Q: The target is a CHAD domain-containing protein from Trichoderma: MSTQPTAAALTDRFSRAYAVLRQKRLVYLREASALQRQTEDPWLVSRGLREVAYELVRVSERLLHLRELMRDCRVDCGVLGEDMESLTLEIEDDFVRLMREAGEVSRGRGAGTQVHHFFWFYGHA

The starting binder is a nanobody, numbered sequentially along its chain: QVQLVESGGGLVQAGGSLRLSCAASGRTDSISAMGWFRQAQGKEREFVATILSVLGITYYTNSVKGRFTISRDDATNTVYLQMNSLKPEDTAIYYCAAKSRGNRGSLTRPEGYNYWGQGTQVTVSS

Computed backbone of the complex, before any changes:
Amino acid sequence: MSTQPTAAALTDRFSRAYAVLRQKRLVYLREASALQRQTEDPWLVSRGLREVAYELVRVSERLLHLRELMRDCRVDCGVLGEDMESLTLEIEDDFVRLMREAGEVSRGRGAGTQVHHFFWFYGHA
Amino acid sequence: QVQLVESGGGLVQAGGSLRLSCAASGRTDSISAMGWFRQAQGKEREFVATILSVLGITYYTNSVKGRFTISRDDATNTVYLQMNSLKPEDTAIYYCAAKSRGNRGSLTRPEGYNYWGQGTQVTVSS
């Protein structure tokens, strides 16, 4: 009940947590690629791509939480912090791409109806 | 090309509030983040807050957490900095900055940003 973790021990824990999140992103991106390569129902592919995009948002939320923990612990992990910021920007790019591709699969393959195009254009919830 | 125009600066007593605005124009679809930096007399420009354009994730420097809130109005491409519980130490020129899509530079360093406003003075008196 007596000792706090050393700065080195905390840095190691944060680095391992970052590596897990980085790997999760890669796994999700591979899932998205597999969905797109398969000849499947366009609606299932579109839904799967949106689900992957949502999982990537959760990874970005965990990255933010991890960064806040690092700051609260006053651990100087400058390089790791910059890596986490860069990964977050990569995830935003992935999200935009996957949501665009999901929309294209549901609209473009069947020449889309006016309803699908109108709904997507306005971004209704 | 992106142009940034700040407004909302001024003189306020300690404990007071100000709201800064930064309107972006031009190729705003190329912006990945917008944020605020500040520069006190005789000091280097320092990070205050930034917001990512897609997911709206926010980052703050420690000294302003809980007091400052960054927000975005997507319809007008305007970013706001609500500054509450102002202290004399917050006195500075506040600069709006925008980061281009694809720029992987730091979110918390000036070198990671491509476009800058001209600045607005915030003075907090005791």

A: Nothing here is measured; the structures and outcomes are all computed predictions.

Q: What happens with Ser32His and Leu55His in the binder?

A: Ser32, in CDR1, grazes the target's Leu89 and Glu92, while Leu55, in CDR2, rests against Glu92 and shares a backbone hydrogen bond with it. The mutant is predicted to bind far worse, so the starting design remains the template. It has no reliable placement on the target, and neither replacement can be blamed separately.

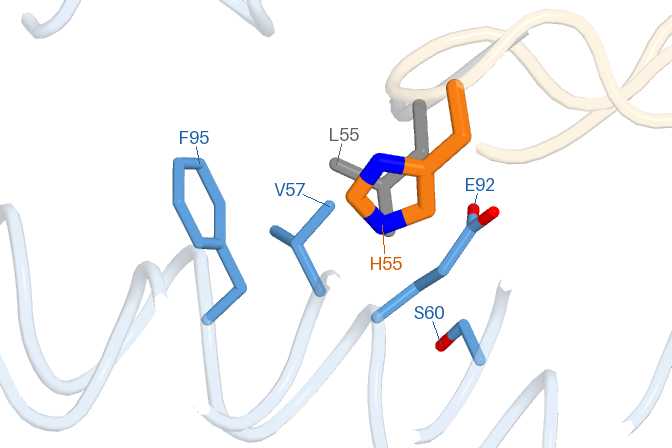
Leu55His is shown with the old side chain gray, the new one orange, and target residues Val57, Ser60, Glu92 and Phe95 blue. Throughout, dashed lines are the polar contacts of just the one model drawn; the text goes by what most predictions agree on, which may be fewer bonds.

Q: What about Ile57Gln in CDR2?

A: Ile57 lies against the target's Leu64. Predicted affinity is higher with glutamine, and this mutant becomes the template. Gln57 keeps that contact and adds hydrogen bonds to the side chain and backbone of target Ser60, so its amide probably suits this partly polar spot. Elsewhere, binder Arg104 gains contact with target Glu90.

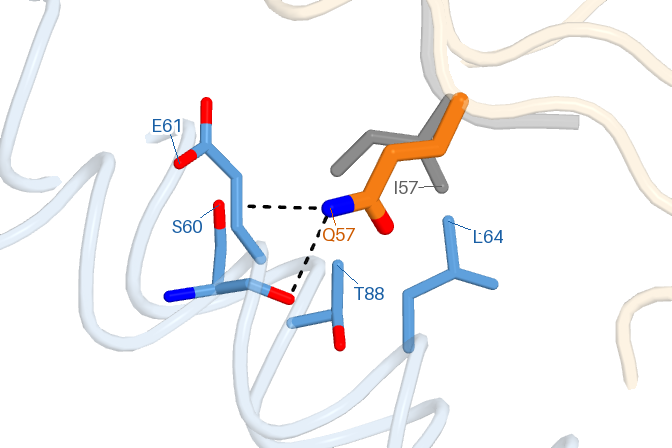
Ile57Gln is shown with target Ser60, Glu61, Leu64 and Thr88.

Q: How does Arg101Lys in CDR3 fare?

A: Arg101 forms a salt bridge with target Asp93. Predicted affinity is essentially unchanged, and the template keeps arginine. Lysine only brushes Asp93, and binder Lys99 and Arg104 lose some packing, which suggests that this bridge is dispensable.

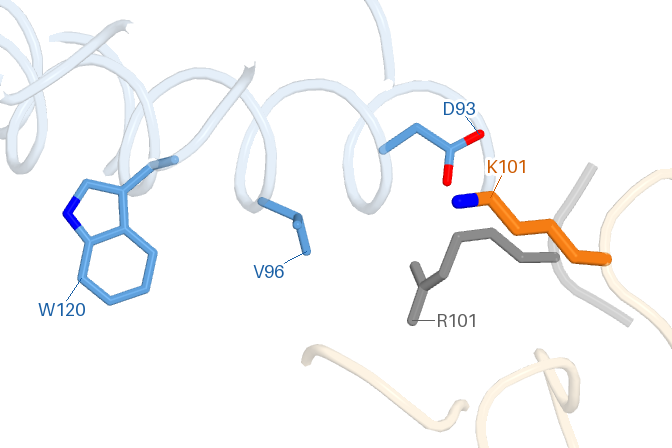
Arg101Lys appears with target Asp93, Val96 and Trp120.

Q: And Asp29Asn together with Leu52Trp?

A: Asp29, in CDR1, just reaches target His117, and Leu52, in CDR2, sits against target Glu92. The pair is computed to be strongly unfavorable and is dropped. No dependable complex emerges. Tryptophan may be too bulky here, though its effect is not isolated.

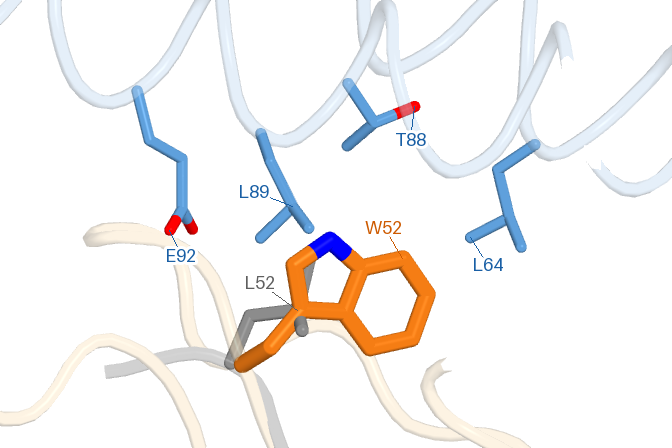
Leu52Trp is laid onto the earlier design's pose, with target Leu64, Thr88, Leu89 and Glu92.

Q: What does Asp29Glu do by itself?

A: Asp29 has only that faint contact with target His117. The mutant comes out level in the prediction and is not kept. Glutamate finds no lasting partner, as might be expected at the edge of an interface.

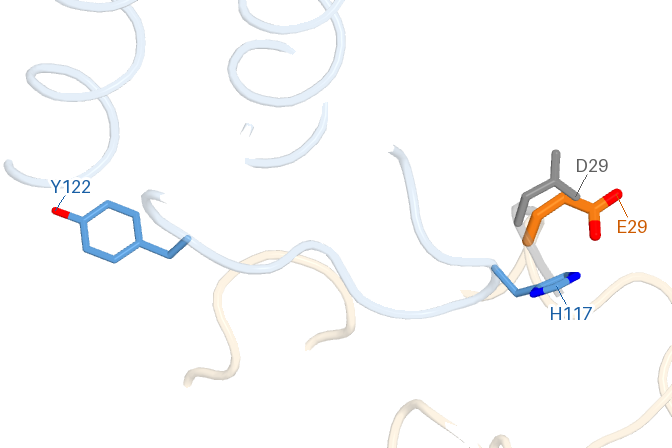
Asp29Glu is drawn with target His117 and Tyr122.

Q: What about Arg104Leu in CDR3?

A: Arg104 lies along the target's Ser86, Leu89 and Glu90 and forms a salt bridge with Asp93. The mutant is predicted to bind about equally well, so the template stands. Leucine loses the bridge but still meets Leu89 and Glu90, and gains a backbone hydrogen bond with Ser86. The position apparently does not require a positive charge.

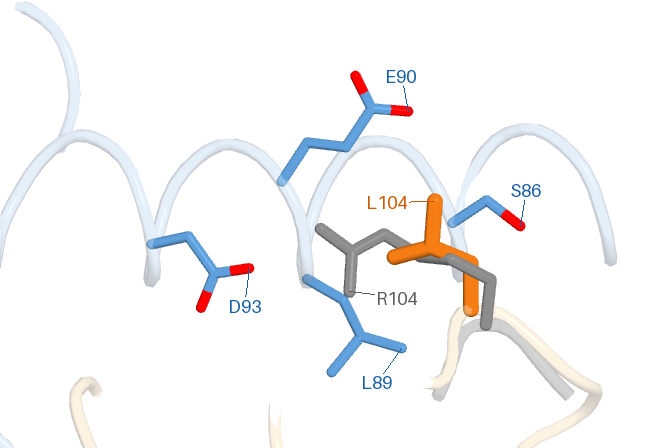
Arg104Leu is shown among target Ser86, Leu89, Glu90 and Asp93.

Q: How do Leu52Tyr and Thr108Leu do together?

A: Leu52 contacts target Glu92, while Thr108, in CDR3, skims target Arg67 and Glu85. This mutant comes out far behind in the prediction and is set aside. Its position on the target is uncertain. Both mutants with an aromatic residue at 52 fare badly, which hints at crowding, but each carries another replacement.

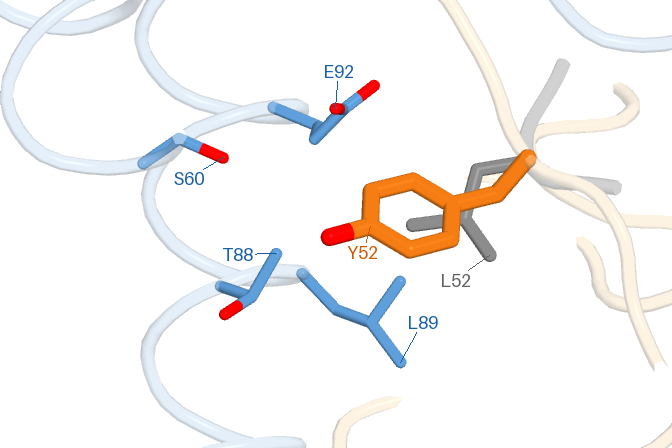
Leu52Tyr appears with target Ser60, Thr88, Leu89 and Glu92.

Q: What comes of Ser100Gly with Arg104Tyr?

A: Ser100, also in CDR3, has no persistent contact, while Arg104 spans target Ser86, Leu89, Glu90 and Asp93. The pair is computed to be favorable, and both enter the template. Tyr104 lies over Leu89, Glu90 and Asp93 and hydrogen-bonds to Asp93, and binder Gly105 gains a backbone hydrogen bond with Ser86. Gly100 has no lasting partner either. The ring may provide a broader packing surface, or glycine may let the loop settle differently; the credit cannot be divided.

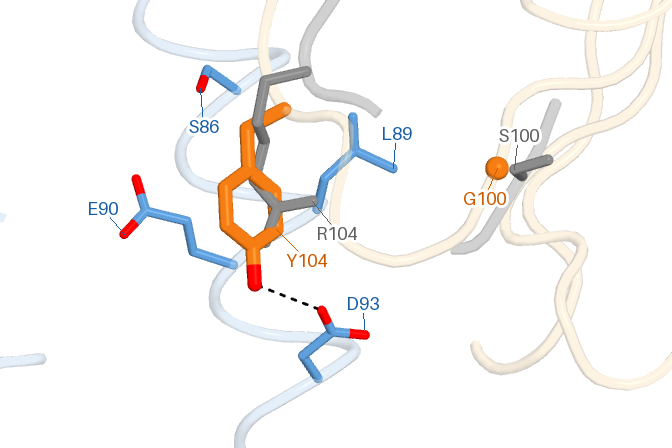
Arg104Tyr and Ser100Gly are drawn with target Ser86, Leu89, Glu90 and Asp93.

Q: And Gly56Lys with Thr108Arg?

A: Gly56, in CDR2, grazes target Glu92, and Thr108 lightly meets target Arg67 and Glu85. The mutant is predicted to bind better and becomes the template. Arg108 rests against Glu85 and forms a salt bridge with it, although it also approaches the like-charged Arg67. Lys56 makes no stable contact. Elsewhere, binder Leu55 reaches target Ile91, binder Arg101 meets Glu92, and binder Gly102 gains a backbone hydrogen bond with target Asp93. Added positive charge may suit this acidic surface, but neither replacement is isolated here.

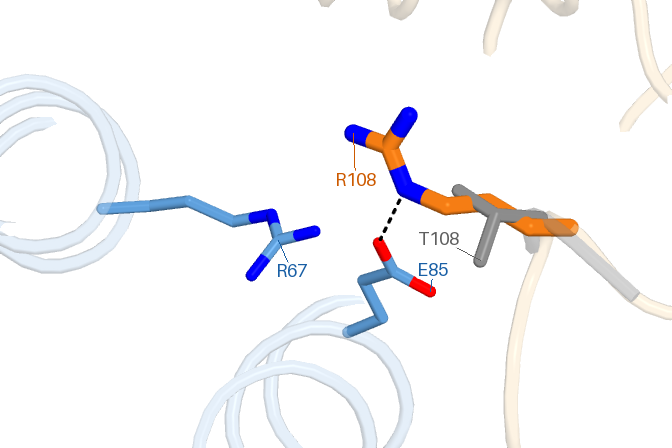
Thr108Arg is shown with target Arg67 and Glu85.

Q: What if Gln57Ile and Arg108Thr restore the original residues?

A: Gln57 hydrogen-bonds to target Ser60 and touches Leu64, and Arg108 pairs with target Glu85. Predicted affinity stays about the same, and the template is retained. Ile57 touches Ser60 and Leu64 without the hydrogen bonds, and Thr108 loses the bridge. New contacts may compensate, including a backbone hydrogen bond between binder Tyr60 and target Arg71. Despite the earlier gains, neither Gln57 nor Arg108 looks essential in this setting.

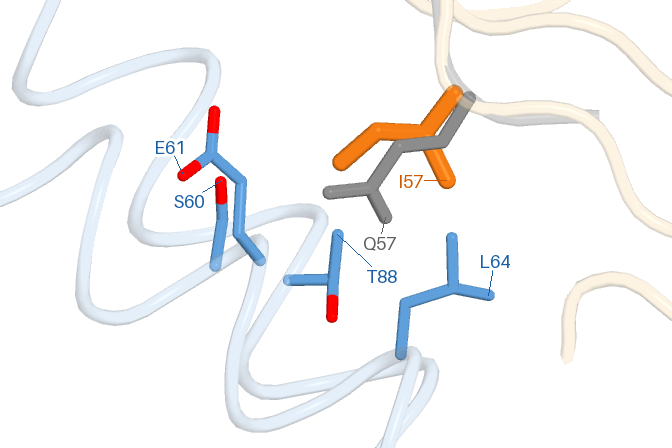
Gln57Ile appears with target Ser60, Glu61, Leu64 and Thr88.

Q: How about Gln57Arg with Leu107Phe?

A: Gln57 engages target Ser60 and Leu64. Leu107, in CDR3, nestles against target Glu85 and Leu89, with a backbone hydrogen bond to Glu85. Predicted affinity is much lower, and neither replacement is kept. Arg57 still bonds to Ser60 and gains a salt bridge with target Glu61, but leaves Leu64. Phe107 touches Glu85 but loses the backbone bond and Leu89, and binder Gly105 loses its bond to target Ser86. The new bridge seemingly cannot offset the poorer fit, though either replacement could be responsible.

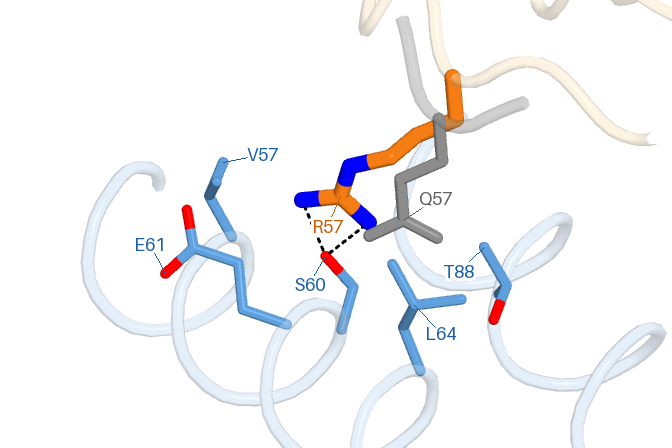
Gln57Arg is drawn with target Val57, Ser60, Glu61, Leu64 and Thr88.

Q: What does Arg108Ser do alone?

A: Arg108 bridges to target Glu85 while sitting near target Arg67. The replacement is computed to be neutral, so arginine stays. Serine hardly reaches Glu85. Perhaps arginine's attraction and repulsion roughly cancel, which cautions against crediting its bridge for the earlier gain.

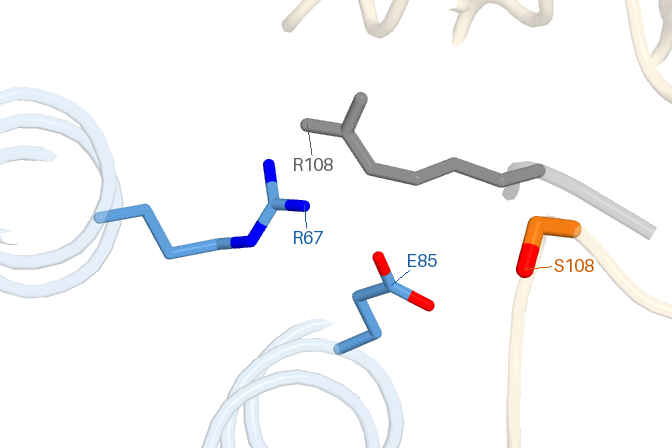
Arg108Ser is shown with target Arg67 and Glu85.

Q: What happens with Val54Tyr and Leu55Tyr in CDR2?

A: Binder Val54 contacts the target's Glu92, Phe95 and Val96, and binder Leu55 contacts its Val57, Ile91 and Glu92. Both make backbone hydrogen bonds with Glu92. The mutant is predicted to bind much worse and is discarded. The binder shifts: Tyr54 retains only Val96, Tyr55 merely brushes Glu92, and binder Gln57 loses target Ser60. This largely hydrophobic patch probably cannot take both large rings while preserving the backbone bonds.

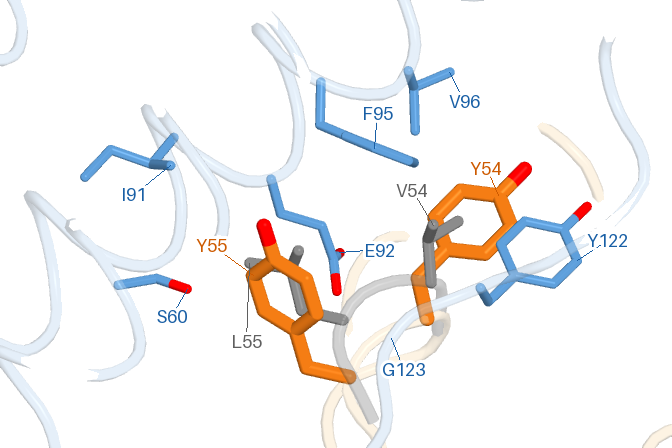
Val54Tyr and Leu55Tyr appear with target residues including Ser60, Ile91, Glu92, Phe95 and Val96.

Q: And Leu52Ile with Gly102Ala?

A: In this template, Leu52 only skims target Thr88, Leu89 and Glu92, and Gly102 has its backbone bond with target Asp93. The mutant comes out even in the prediction, leaving the template unchanged. Ile52 rests against Glu92, and Ala102 keeps the bond. The backbone bond with target Ser86 passes from binder Gly105 to Tyr104. Binder Ser106 loses target Glu82 and Glu85, while binder Tyr59 gains Glu85. Local adjustments seem to absorb these modest replacements.

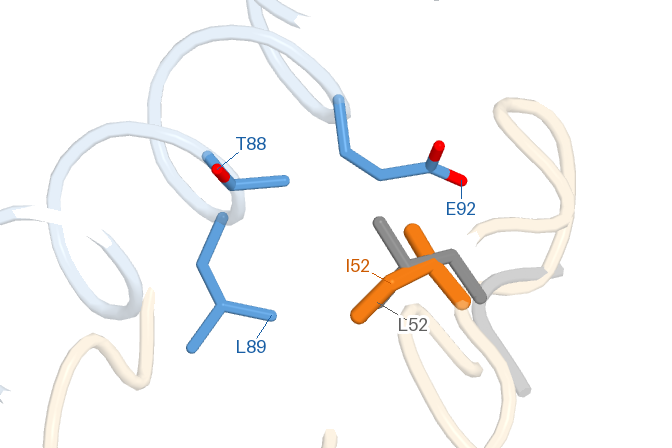
Leu52Ile is drawn with target Thr88, Leu89 and Glu92.

Q: What about Lys99Ile in CDR3?

A: Lys99 leans on target Leu89. There is no appreciable change in predicted affinity, and lysine stays. Isoleucine makes the same contact, suggesting that it depends on hydrocarbon more than on charge.

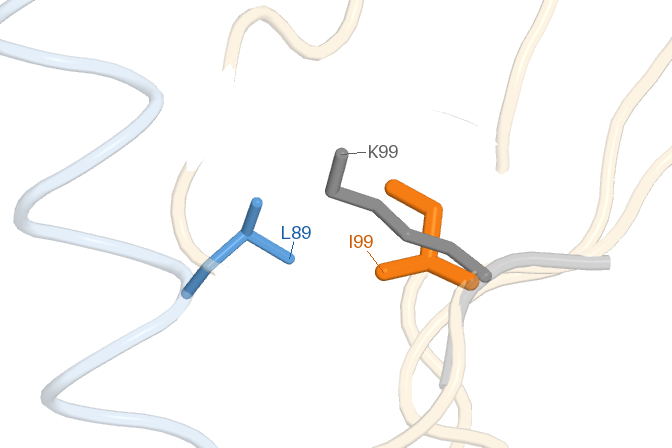
Lys99Ile is shown with target Leu89.

Q: Which design is best overall?

A: The template carrying Gly56Lys, Ile57Gln, Ser100Gly, Arg104Tyr and Thr108Arg comes out far ahead of the start in the prediction, with a confidently modelled interface. Its sequence is: QVQLVESGGGLVQAGGSLRLSCAASGRTDSISAMGWFRQAQGKEREFVATILSVLKQTYYTNSVKGRFTISRDDATNTVYLQMNSLKPEDTAIYYCAAKGRGNYGSLRRPEGYNYWGQGTQVTVSS

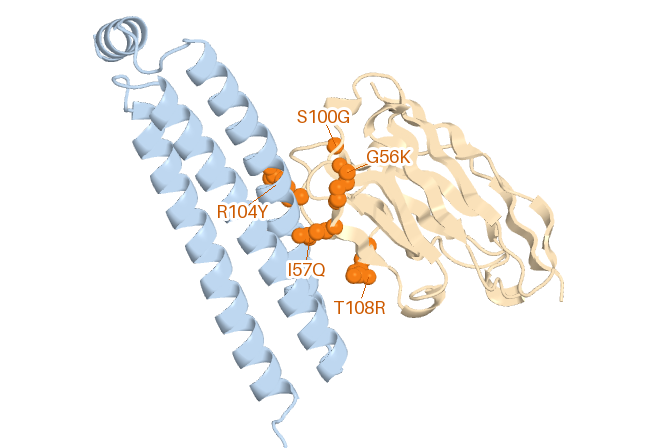
The final complex shows the target in pale blue and the binder in pale orange, with side chains that differ from the start as orange spheres.

Q: What does this target want from a binder?

A: The predictions favor close packing and backbone hydrogen bonds along an acidic helical surface with exposed hydrophobic residues. In CDR2, that means aliphatic side chains like Val54 and Leu55 around target Ile91, Glu92, Phe95 and Val96. Binder position 57 suits a residue that reaches target Ser60 and Leu64: glutamine adds hydrogen bonds, though isoleucine can serve.

In CDR3, the favored arrangement has Leu107 against target Glu85 and Leu89, and position 104 covering target Leu89 and Glu90, preferably as tyrosine accompanied by Gly100. Binder Arg101, Arg108 and Arg109 complement the target's acidic residues, but the individual salt bridges probed appear expendable.

The predictions argue against added bulk, especially rings, at binder positions 52, 54, 55 and 107, with the caution that all of that evidence comes from paired replacements.